# Nanobody substitutions against a DUF465 domain-containing protein

The target is a DUF465 domain-containing protein from Oecophyllibacter saccharovorans.

Target sequence: MTDEKALRHLASELSTLSKDFNHLRNKALEEHHAERTPQAGAFEVESETLDEAINQLEQIENERKAGPLSAESEKKVTLLHKLVTDMKGKLPVDRK

Starting nanobody, numbered sequentially along the chain: QVKLEESGGGSVQTGGSLRLTCAASGRTDDTTLMGWFRQAPGKEREFVSGINFITDRKGYADSVKGRFTISRDNAKNTVDLQMNSLKPEDTAIYYCAAIERASSGFPLEDFEYWGQGTQVTVSS

This is the structural model for those sequences.
């Protein structure tokens, strides 16, 4: 049973990841004088996907305020956690 | 492991309609994306349509936009492709495919699971 506190934590994680990928996109653009590269394009798509996921989570948060989540919404929460894990794995690992 | 089974293929005349269904069974909990690809004789497999289970984003190849509609039935674990205004160039084997990893867009190389395919033939 997903509660409102768990949903807010998930939203925070998604928001942080979206900002991280957007920062990586901006950094890549700076290194290439604002020229869009495949790497900057990839980071942009990841940030956009996370923003779309945040919008879906907002609908789930609203549902939870009205009562228990449906089975469908609980499945989506599970997939949103998977998205967080998968996207964290796509962040560059600091060599130092 | 997820298993995918296509149904609904067949022959129709130009301007006709078909509805393809992909039924997912087995371990479906980790599926994040499902889509339809097609392959005509002598051509490479190409993306037709897909749906992201996390974001609900639907995607369509330019050649099918406005004619094809993808939908998902969460209760039945099926994804359908409604194909209207069919043309001879839509003739192909249509494959259902799925991804378990989160992915951006609908890249062919990311799809891990494939159905056996269903033939769609559109005659003049």
């Amino acid at each position: 049973m997903t509660d409102e506190k768990a949903l807010r934590h998930l939203a925070s994680e998604l928001s942080t990841l979206s900002k991280d990928f957007n920062h990586l996109r901006n950094k890549a653009l700076e290194e290439h004088h604002a020229e869009r590269t495949p790497q900057a394009g990839a980071f942009e798509v990841e940030s956009e996907t996370l923003d779309e996921a945040i919008n879906q989570l907002e609908q789930i948060e609203n549902e939870r305020k009205a009562g228990p989540l449906s089975a469908e919404s609980e499945k989506k929460v599970t997939l949103l956690h998977k998205l967080v894990t998968d996207m964290k794995g796509k962040l560059p690992v600091d060599r130092k | 492991q997820v298993k995918l089974e296509e149904s609904g293929g067949g022959s129709v005349q130009t301007g006709g309609s078909l509805r393809l269904t992909c039924a997912a069974s087995g371990r479906t909990d980790d599926t994040t994306l499902m889509g339809w690809f097609r392959q005509a004789p002598g051509k490479e497999r190409e993306f037709v349509s897909g749906i992201n289970f996390i974001t609900d984003r639907k995607g369509y190849a330019d050649s099918v936009k406005g004619r094809f509609t993808i939908s998902r039935d969460n209760a039945k674990n099926t994804v359908d492709l409604q194909m209207n205004s069919l043309k001879p160039e839509d003739t192909a084997i249509y494959y259902c495919a799925a991804i378990e990893r989160a992915s951006s867009g609908f890249p062919l190389e990311d799809f891990e699971y494939w159905g056996q395919g269903t033939q769609v033939t559109v005659s003049s």

All structures and effects on binding come from comparing computed models, and none is measured.

## CDR3 and the target surface around V45

The first variant changes the binder's S to G at position 104, in CDR3, where the serine packs against target V45. In models of the complex, it binds more favorably than the starting design and becomes the baseline. The backbone of G104 hydrogen-bonds to target E46. Binder R57, R101 and S103 also gain contacts with target E52, D86 and K90, respectively. Glycine's flexibility probably lets the loop settle closer.

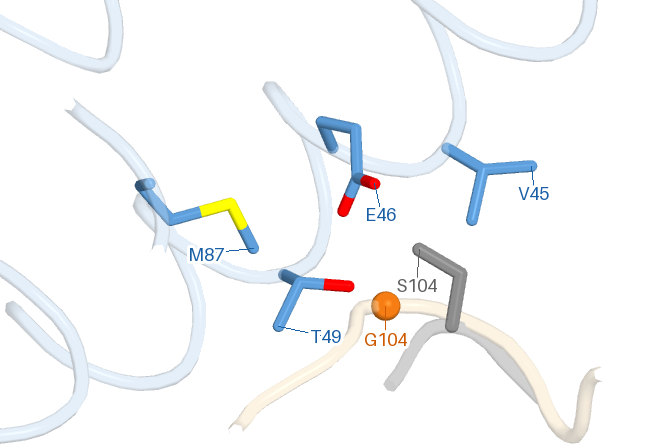
S to G at position 104 near target V45, E46, T49 and M87, with the old side chain gray, the new residue orange and the target blue. In every panel, a dashed line is a polar contact in that particular model; the text follows the consensus of the predictions, so the two can differ.

Three CDR3 substitutions follow: R to K at position 101, S to E at 103 and G to S at 104. The outgoing residues pack on target D86, hydrogen-bond to K90 and bond through the backbone to E46, respectively. The predicted effect on binding is strongly unfavorable. The model finds no reliable pose, and the loss cannot be assigned to one substitution.

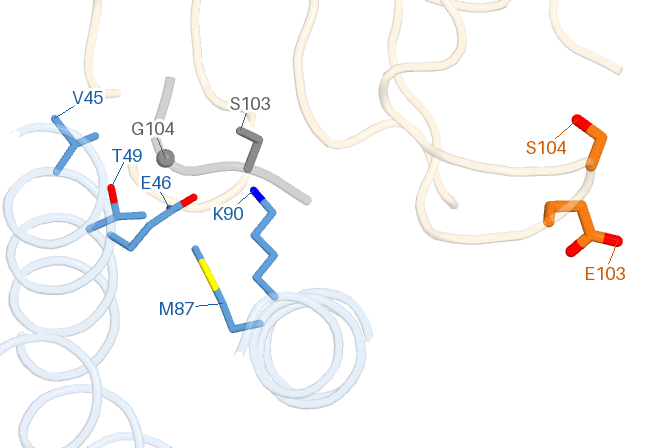
G to S at 104 and S to E at 103, overlaid on the baseline pose near target V45, E46 and K90.

The binder is next modified by G to E at position 105, where the glycine only grazes target V45. Predicted affinity falls sharply, and no dependable complex forms. The loop may need a small, flexible residue here, and an acid may also sit poorly near target E46.

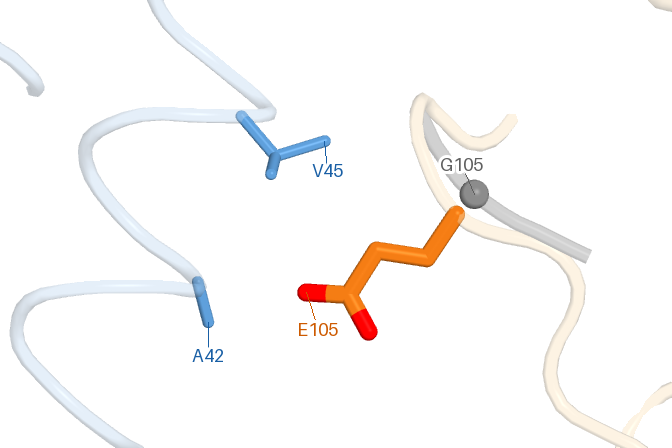
G to E at position 105, with target A42 and V45.

## The CDR loops along the target helices

One variant combines I to V at position 54, I to Q at 99 and G to S at 104. In CDR2, I54 packs against target L79, L80 and L83, while I99 has no steady contact and G104 bonds to target E46. The predicted consequence is greatly weakened binding, with no trustworthy pose. Valine could underfill the leucine patch, but the restored serine is also a candidate.

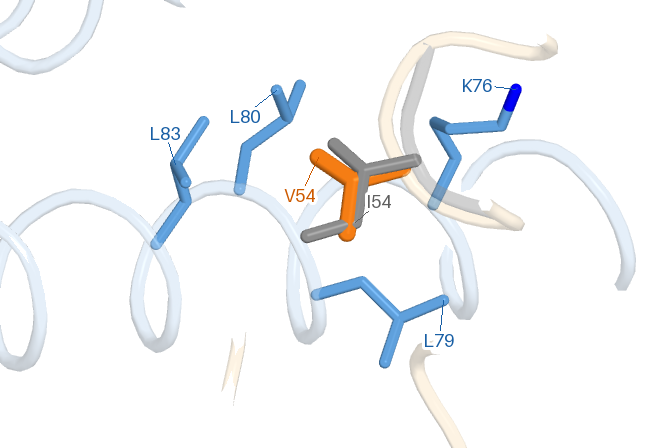
I to V at position 54, with target K76, L79, L80 and L83.

Another spans all three loops, with D to S at position 29, F to M at 53 and R to K at 101. D29 forms a salt bridge with target K75, F53 brushes target K76 and L79, and R101 rests on target D86. This variant is modelled to bind far less favorably than the baseline, and its placement is uncertain. Losing the salt bridge may contribute.

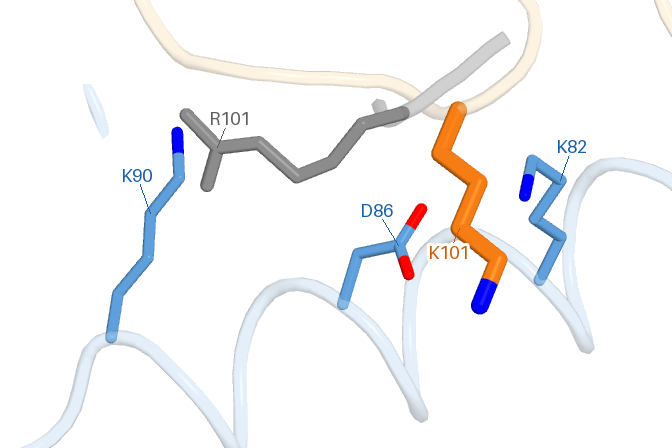
R to K at position 101, overlaid on the baseline pose near target K82, D86 and K90.

D to S at position 29 is then paired with T to Q at 31 and G to M at 105. Besides the D29 bridge to target K75, the old residues make only light contact, T31 with target L79 and G105 with target V45. The computed effect on binding is unfavorable, and the pose is unresolved. The missing charge or the added bulk in CDR3 could account for it.

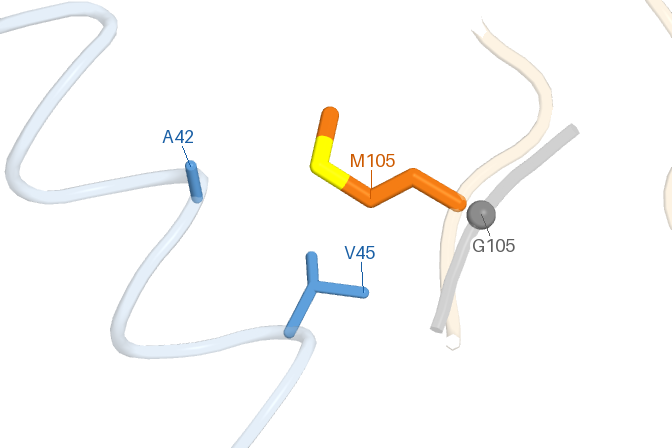
G to M at position 105, with target A42 and V45.

The next substitutions are D to E at position 29, I to M at 54 and S to D at 103. They replace the binder's partners for target K75, the leucine patch and K90, respectively. Predicted affinity drops steeply, leaving no credible pose. The first two preserve charge or hydrophobicity, so shape may matter, although the new acid at 103 could equally be responsible.

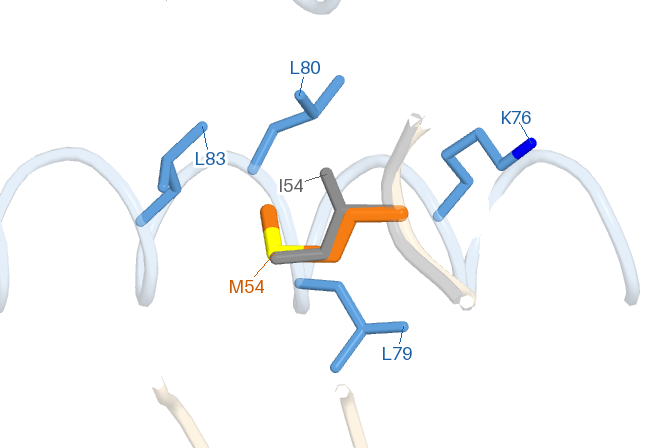
I to M at position 54, overlaid on the baseline pose near target K76, L79, L80 and L83.

Two glutamates enter CDR3 through S to E at position 103 and G to E at 105. S103 hydrogen-bonds to target K90, and G105 lies lightly against target V45. The expected result is much weaker binding, with no settled pose. This agrees with the effect of E105 alone, so the variant says little about E103.

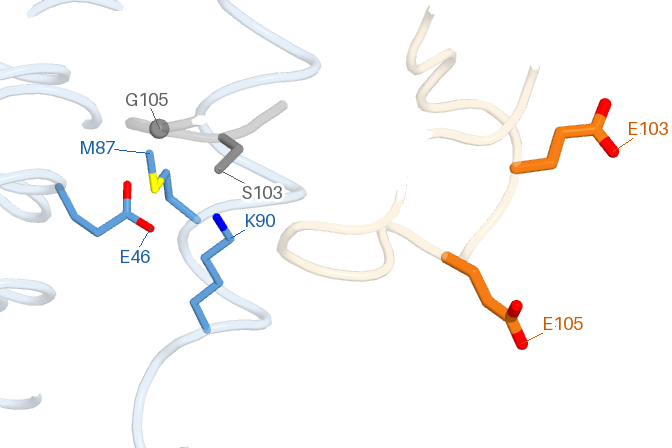
S to E at 103 and G to E at 105, overlaid on the baseline pose near target E46, M87 and K90.

Larger side chains arrive with T to I at position 31, R to W at 57 and A to Y at 102. T31 skims target L79, and R57 hydrogen-bonds to target T49 while packing and forming a salt bridge with E52. A102 packs on target L83 and D86, and its backbone bonds to D86. In the models, this variant binds far less favorably and has no reliable placement. Tyrosine may crowd the space alanine fills, and tryptophan gives up arginine's charge.

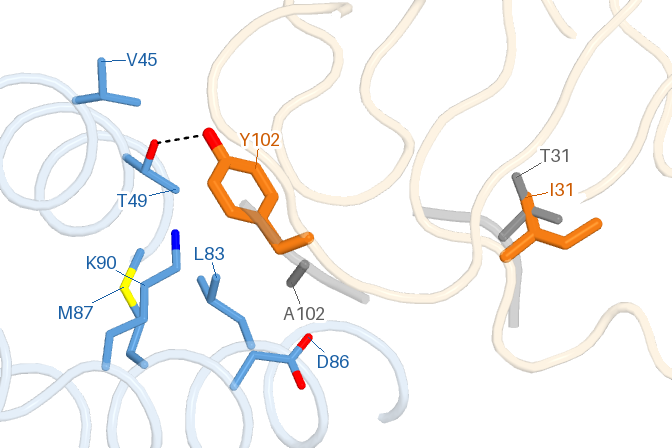
A to Y at 102 and T to I at 31, in a view showing target L83, D86, M87 and K90.

## CDR2 near target E52 and the neighboring loops

T to I at position 31 recurs with F to L at 53 and R to H at 57. T31 and F53 lie at the margin of target L79, with F53 also near K76, while R57 engages target T49 and E52. The predicted effect is favorable, and all three substitutions pass into the baseline. H57 packs against and hydrogen-bonds to target E52, whereas I31 and L53 make no steady contact. The contacts do not explain the gain, but the salt bridge to E52 appears dispensable.

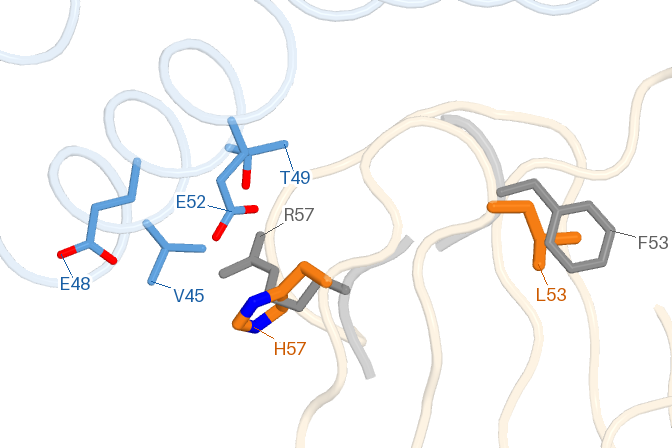
R to H at 57 and F to L at 53, in a view showing target V45, E48, T49 and E52.

This baseline is modified by H to R at position 57 and G to S at 104, residues that hydrogen-bond to target E52 and E46, respectively. Predicted affinity falls markedly, and no convincing pose remains. Arginine was compatible with the earlier baseline, which makes serine the likelier cause.

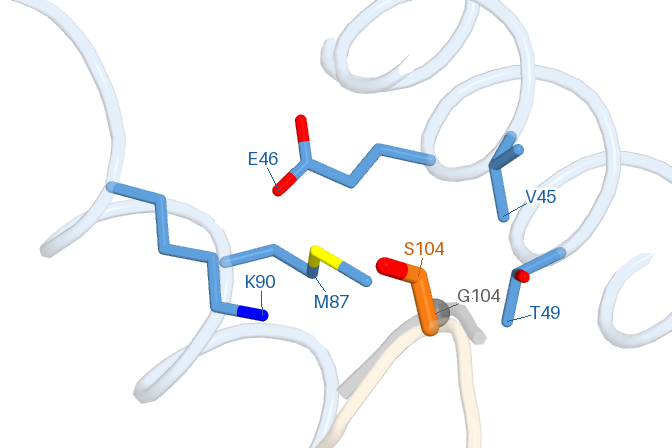
G to S at position 104, with target V45, E46, T49, M87 and K90.

H to R at position 57 is next combined with T to I at 55. H57 contacts target E52, while T55 packs on target E52 and A53 and bonds through its backbone to Q56. The computed consequence is strengthened binding, and both substitutions are carried forward. I55 keeps the backbone bond and extends its packing to target T49 and Q56. R57 hydrogen-bonds to target T49, while binder S103 loses its bond to target K90. The larger nonpolar side chain at 55 plausibly covers the helix better, though its effect is not isolated.

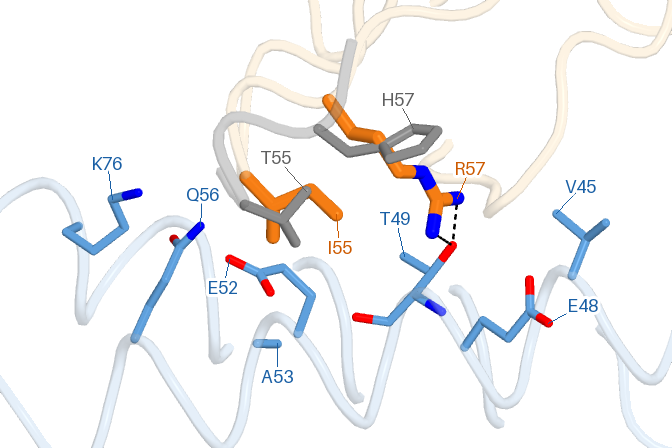
T to I at 55 and H to R at 57, with target T49, E52, A53 and Q56.

Threonine returns at two sites, through I to T at positions 31 and 55. I31 has no steady contact, whereas I55 lies across target T49, E52, A53 and Q56. The modelled variant binds far less favorably than the baseline and lacks a dependable pose. Since only I55 sits firmly in the interface, its replacement probably matters more.

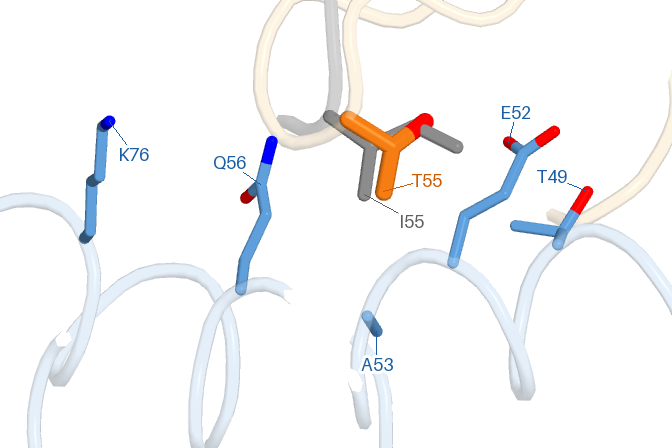
I to T at position 55, with target T49, E52, A53, Q56 and K76.

## CDR2 and CDR3 across the helical face

A further variant carries K to T at position 58, G to S at 104 and G to E at 105. K58 has no steady contact, G104 bonds to target E46, and G105 grazes target V45 and E46. The predicted effect is strongly unfavorable. T58 makes no steady contact either, but S104 packs on target V45, E46 and T49 and hydrogen-bonds to T49, and E105 packs on V45.

Elsewhere, binder I54 gains target L80 and binder R57 forms a salt bridge with target E52. However, binder I55 loses its hold on target Q56, and binder R72 approaches the like-charged target K76. The new contacts seem to come with a shifted, poorer fit.

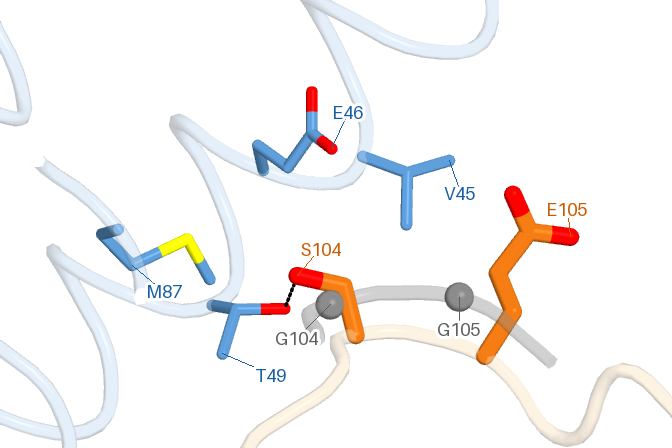
G to S at 104 and G to E at 105, with target V45, E46, T49 and M87.

K to T at position 58 and G to S at 104 are then tested with G105 intact. Of the two old residues, only G104 holds the target, at E46. Expected affinity again drops steeply, and the pose is uncertain. The loss therefore does not require E105.

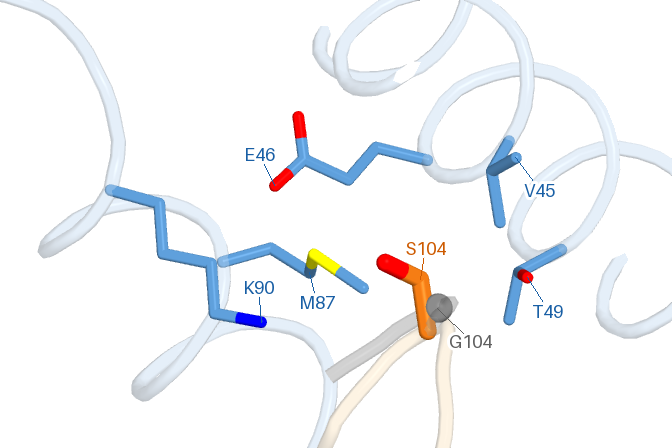
G to S at position 104, with target V45, E46, T49, M87 and K90.

Another set comprises I to T at position 31, L to F at 53 and R to K at 101. I31 makes no steady contact, L53 brushes target L79, and R101 packs on target D86. Binding is predicted to be roughly preserved, and the baseline stays. Each new residue repeats the contact pattern of the old one, suggesting that these positions have some latitude.

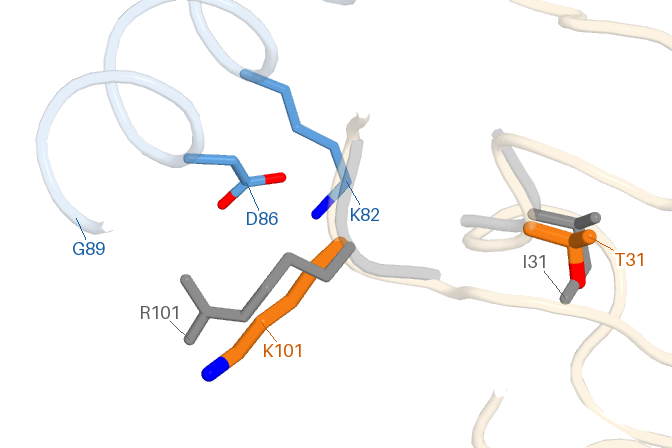
R to K at 101 and I to T at 31, in a view showing target K82, D86 and G89.

L to F at position 53 and R to K at 101 now accompany I to T at 55. The old residues touch target L79, D86 and the stretch from T49 to Q56, respectively. In the models, this variant binds far less favorably than the baseline. T55 retains target T49, E52 and A53 but loses Q56. K101 stays on target D86 and F53 grazes K76, while binder I54 gains target L80 and binder R57 bridges to E52. The other two substitutions were tolerated in the preceding variant, which points to position 55.

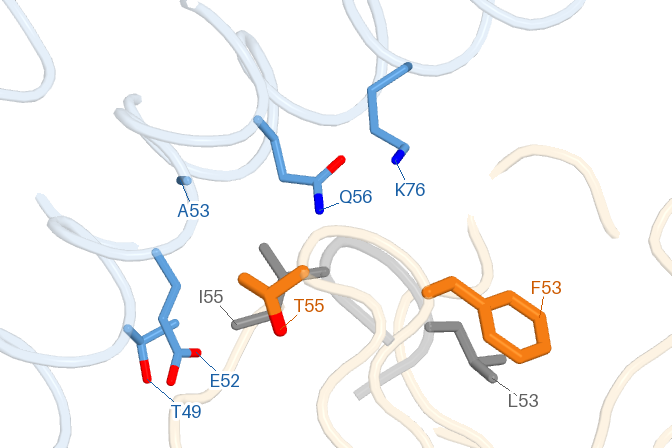
I to T at 55 and L to F at 53, in a view showing target T49, E52, A53, Q56 and K76.

G to S at position 104 is tested alone, replacing the residue whose backbone bonds to target E46. The computed effect is strongly unfavorable, and no reliable pose emerges. This isolates a substitution shared by several weaker variants and supports the inference that the loop depends on glycine's small size or backbone freedom.

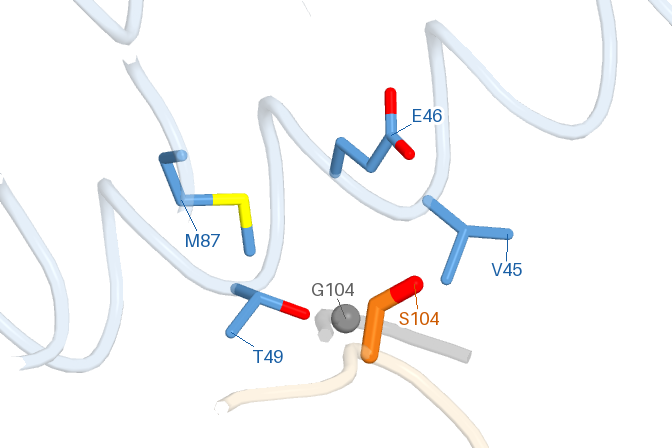
G to S at position 104, with target V45, E46, T49 and M87.

The binder is also modified by S to E at position 103 alone, where the serine lightly touches target E46, M87 and K90. Predicted affinity falls sharply. E103 forms a salt bridge with target K90 but also lies close to target E46. Repulsion between the acids, perhaps with crowding, probably outweighs the new bridge.

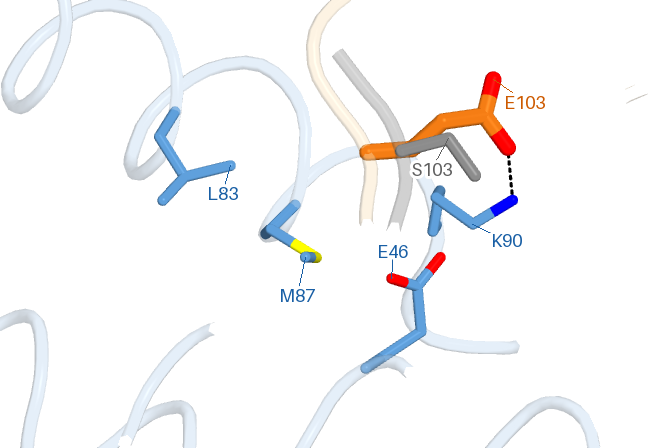
S to E at position 103, with target E46, L83, M87 and K90.

## The resulting interface

The best design differs from the start by T to I at position 31, F to L at 53, T to I at 55 and S to G at 104. It is predicted to bind far more favorably than the start, with moderate confidence in the modelled interface.

Final sequence: QVKLEESGGGSVQTGGSLRLTCAASGRTDDITLMGWFRQAPGKEREFVSGINLIIDRKGYADSVKGRFTISRDNAKNTVDLQMNSLKPEDTAIYYCAAIERASGGFPLEDFEYWGQGTQVTVSS

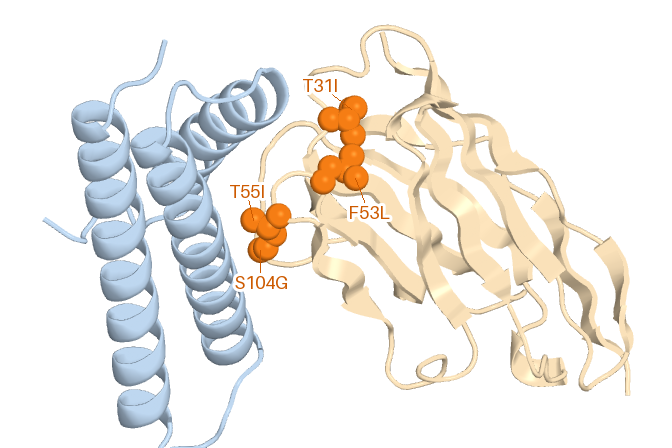
The whole final complex, with the target pale blue, the binder pale orange and side chains that differ from the start as orange spheres.

The predictions favor a binder that covers the target's helices with aliphatic side chains from CDR2. Binder I54 packs on target L79 and L83, and I55 spans target T49, E52, A53 and Q56. Polar contacts surround them, with binder D56 bridging to target K76, R57 bonding to T49 and D110 bridging to K90. Binder T32 and E100 meet target K82, although neither these two nor D56 and D110 were varied.

In CDR3, the models favor small residues, with A102 against target L83 and D86, serine at 103, and glycine at 104 and 105. The clearest support is for G104, whose backbone bonds to target E46. Positions 31 and 53 appear more tolerant, and position 101 seems to accept either arginine or lysine against target D86.

The substitutions to avoid on these predictions are serine at 104, glutamate at 103 or 105, and probably a return to threonine at 55. Aromatic residues at 57 and 102 larger than histidine, and replacements for I54 or D29, remain doubtful because they appear only in weaker variants with several changes.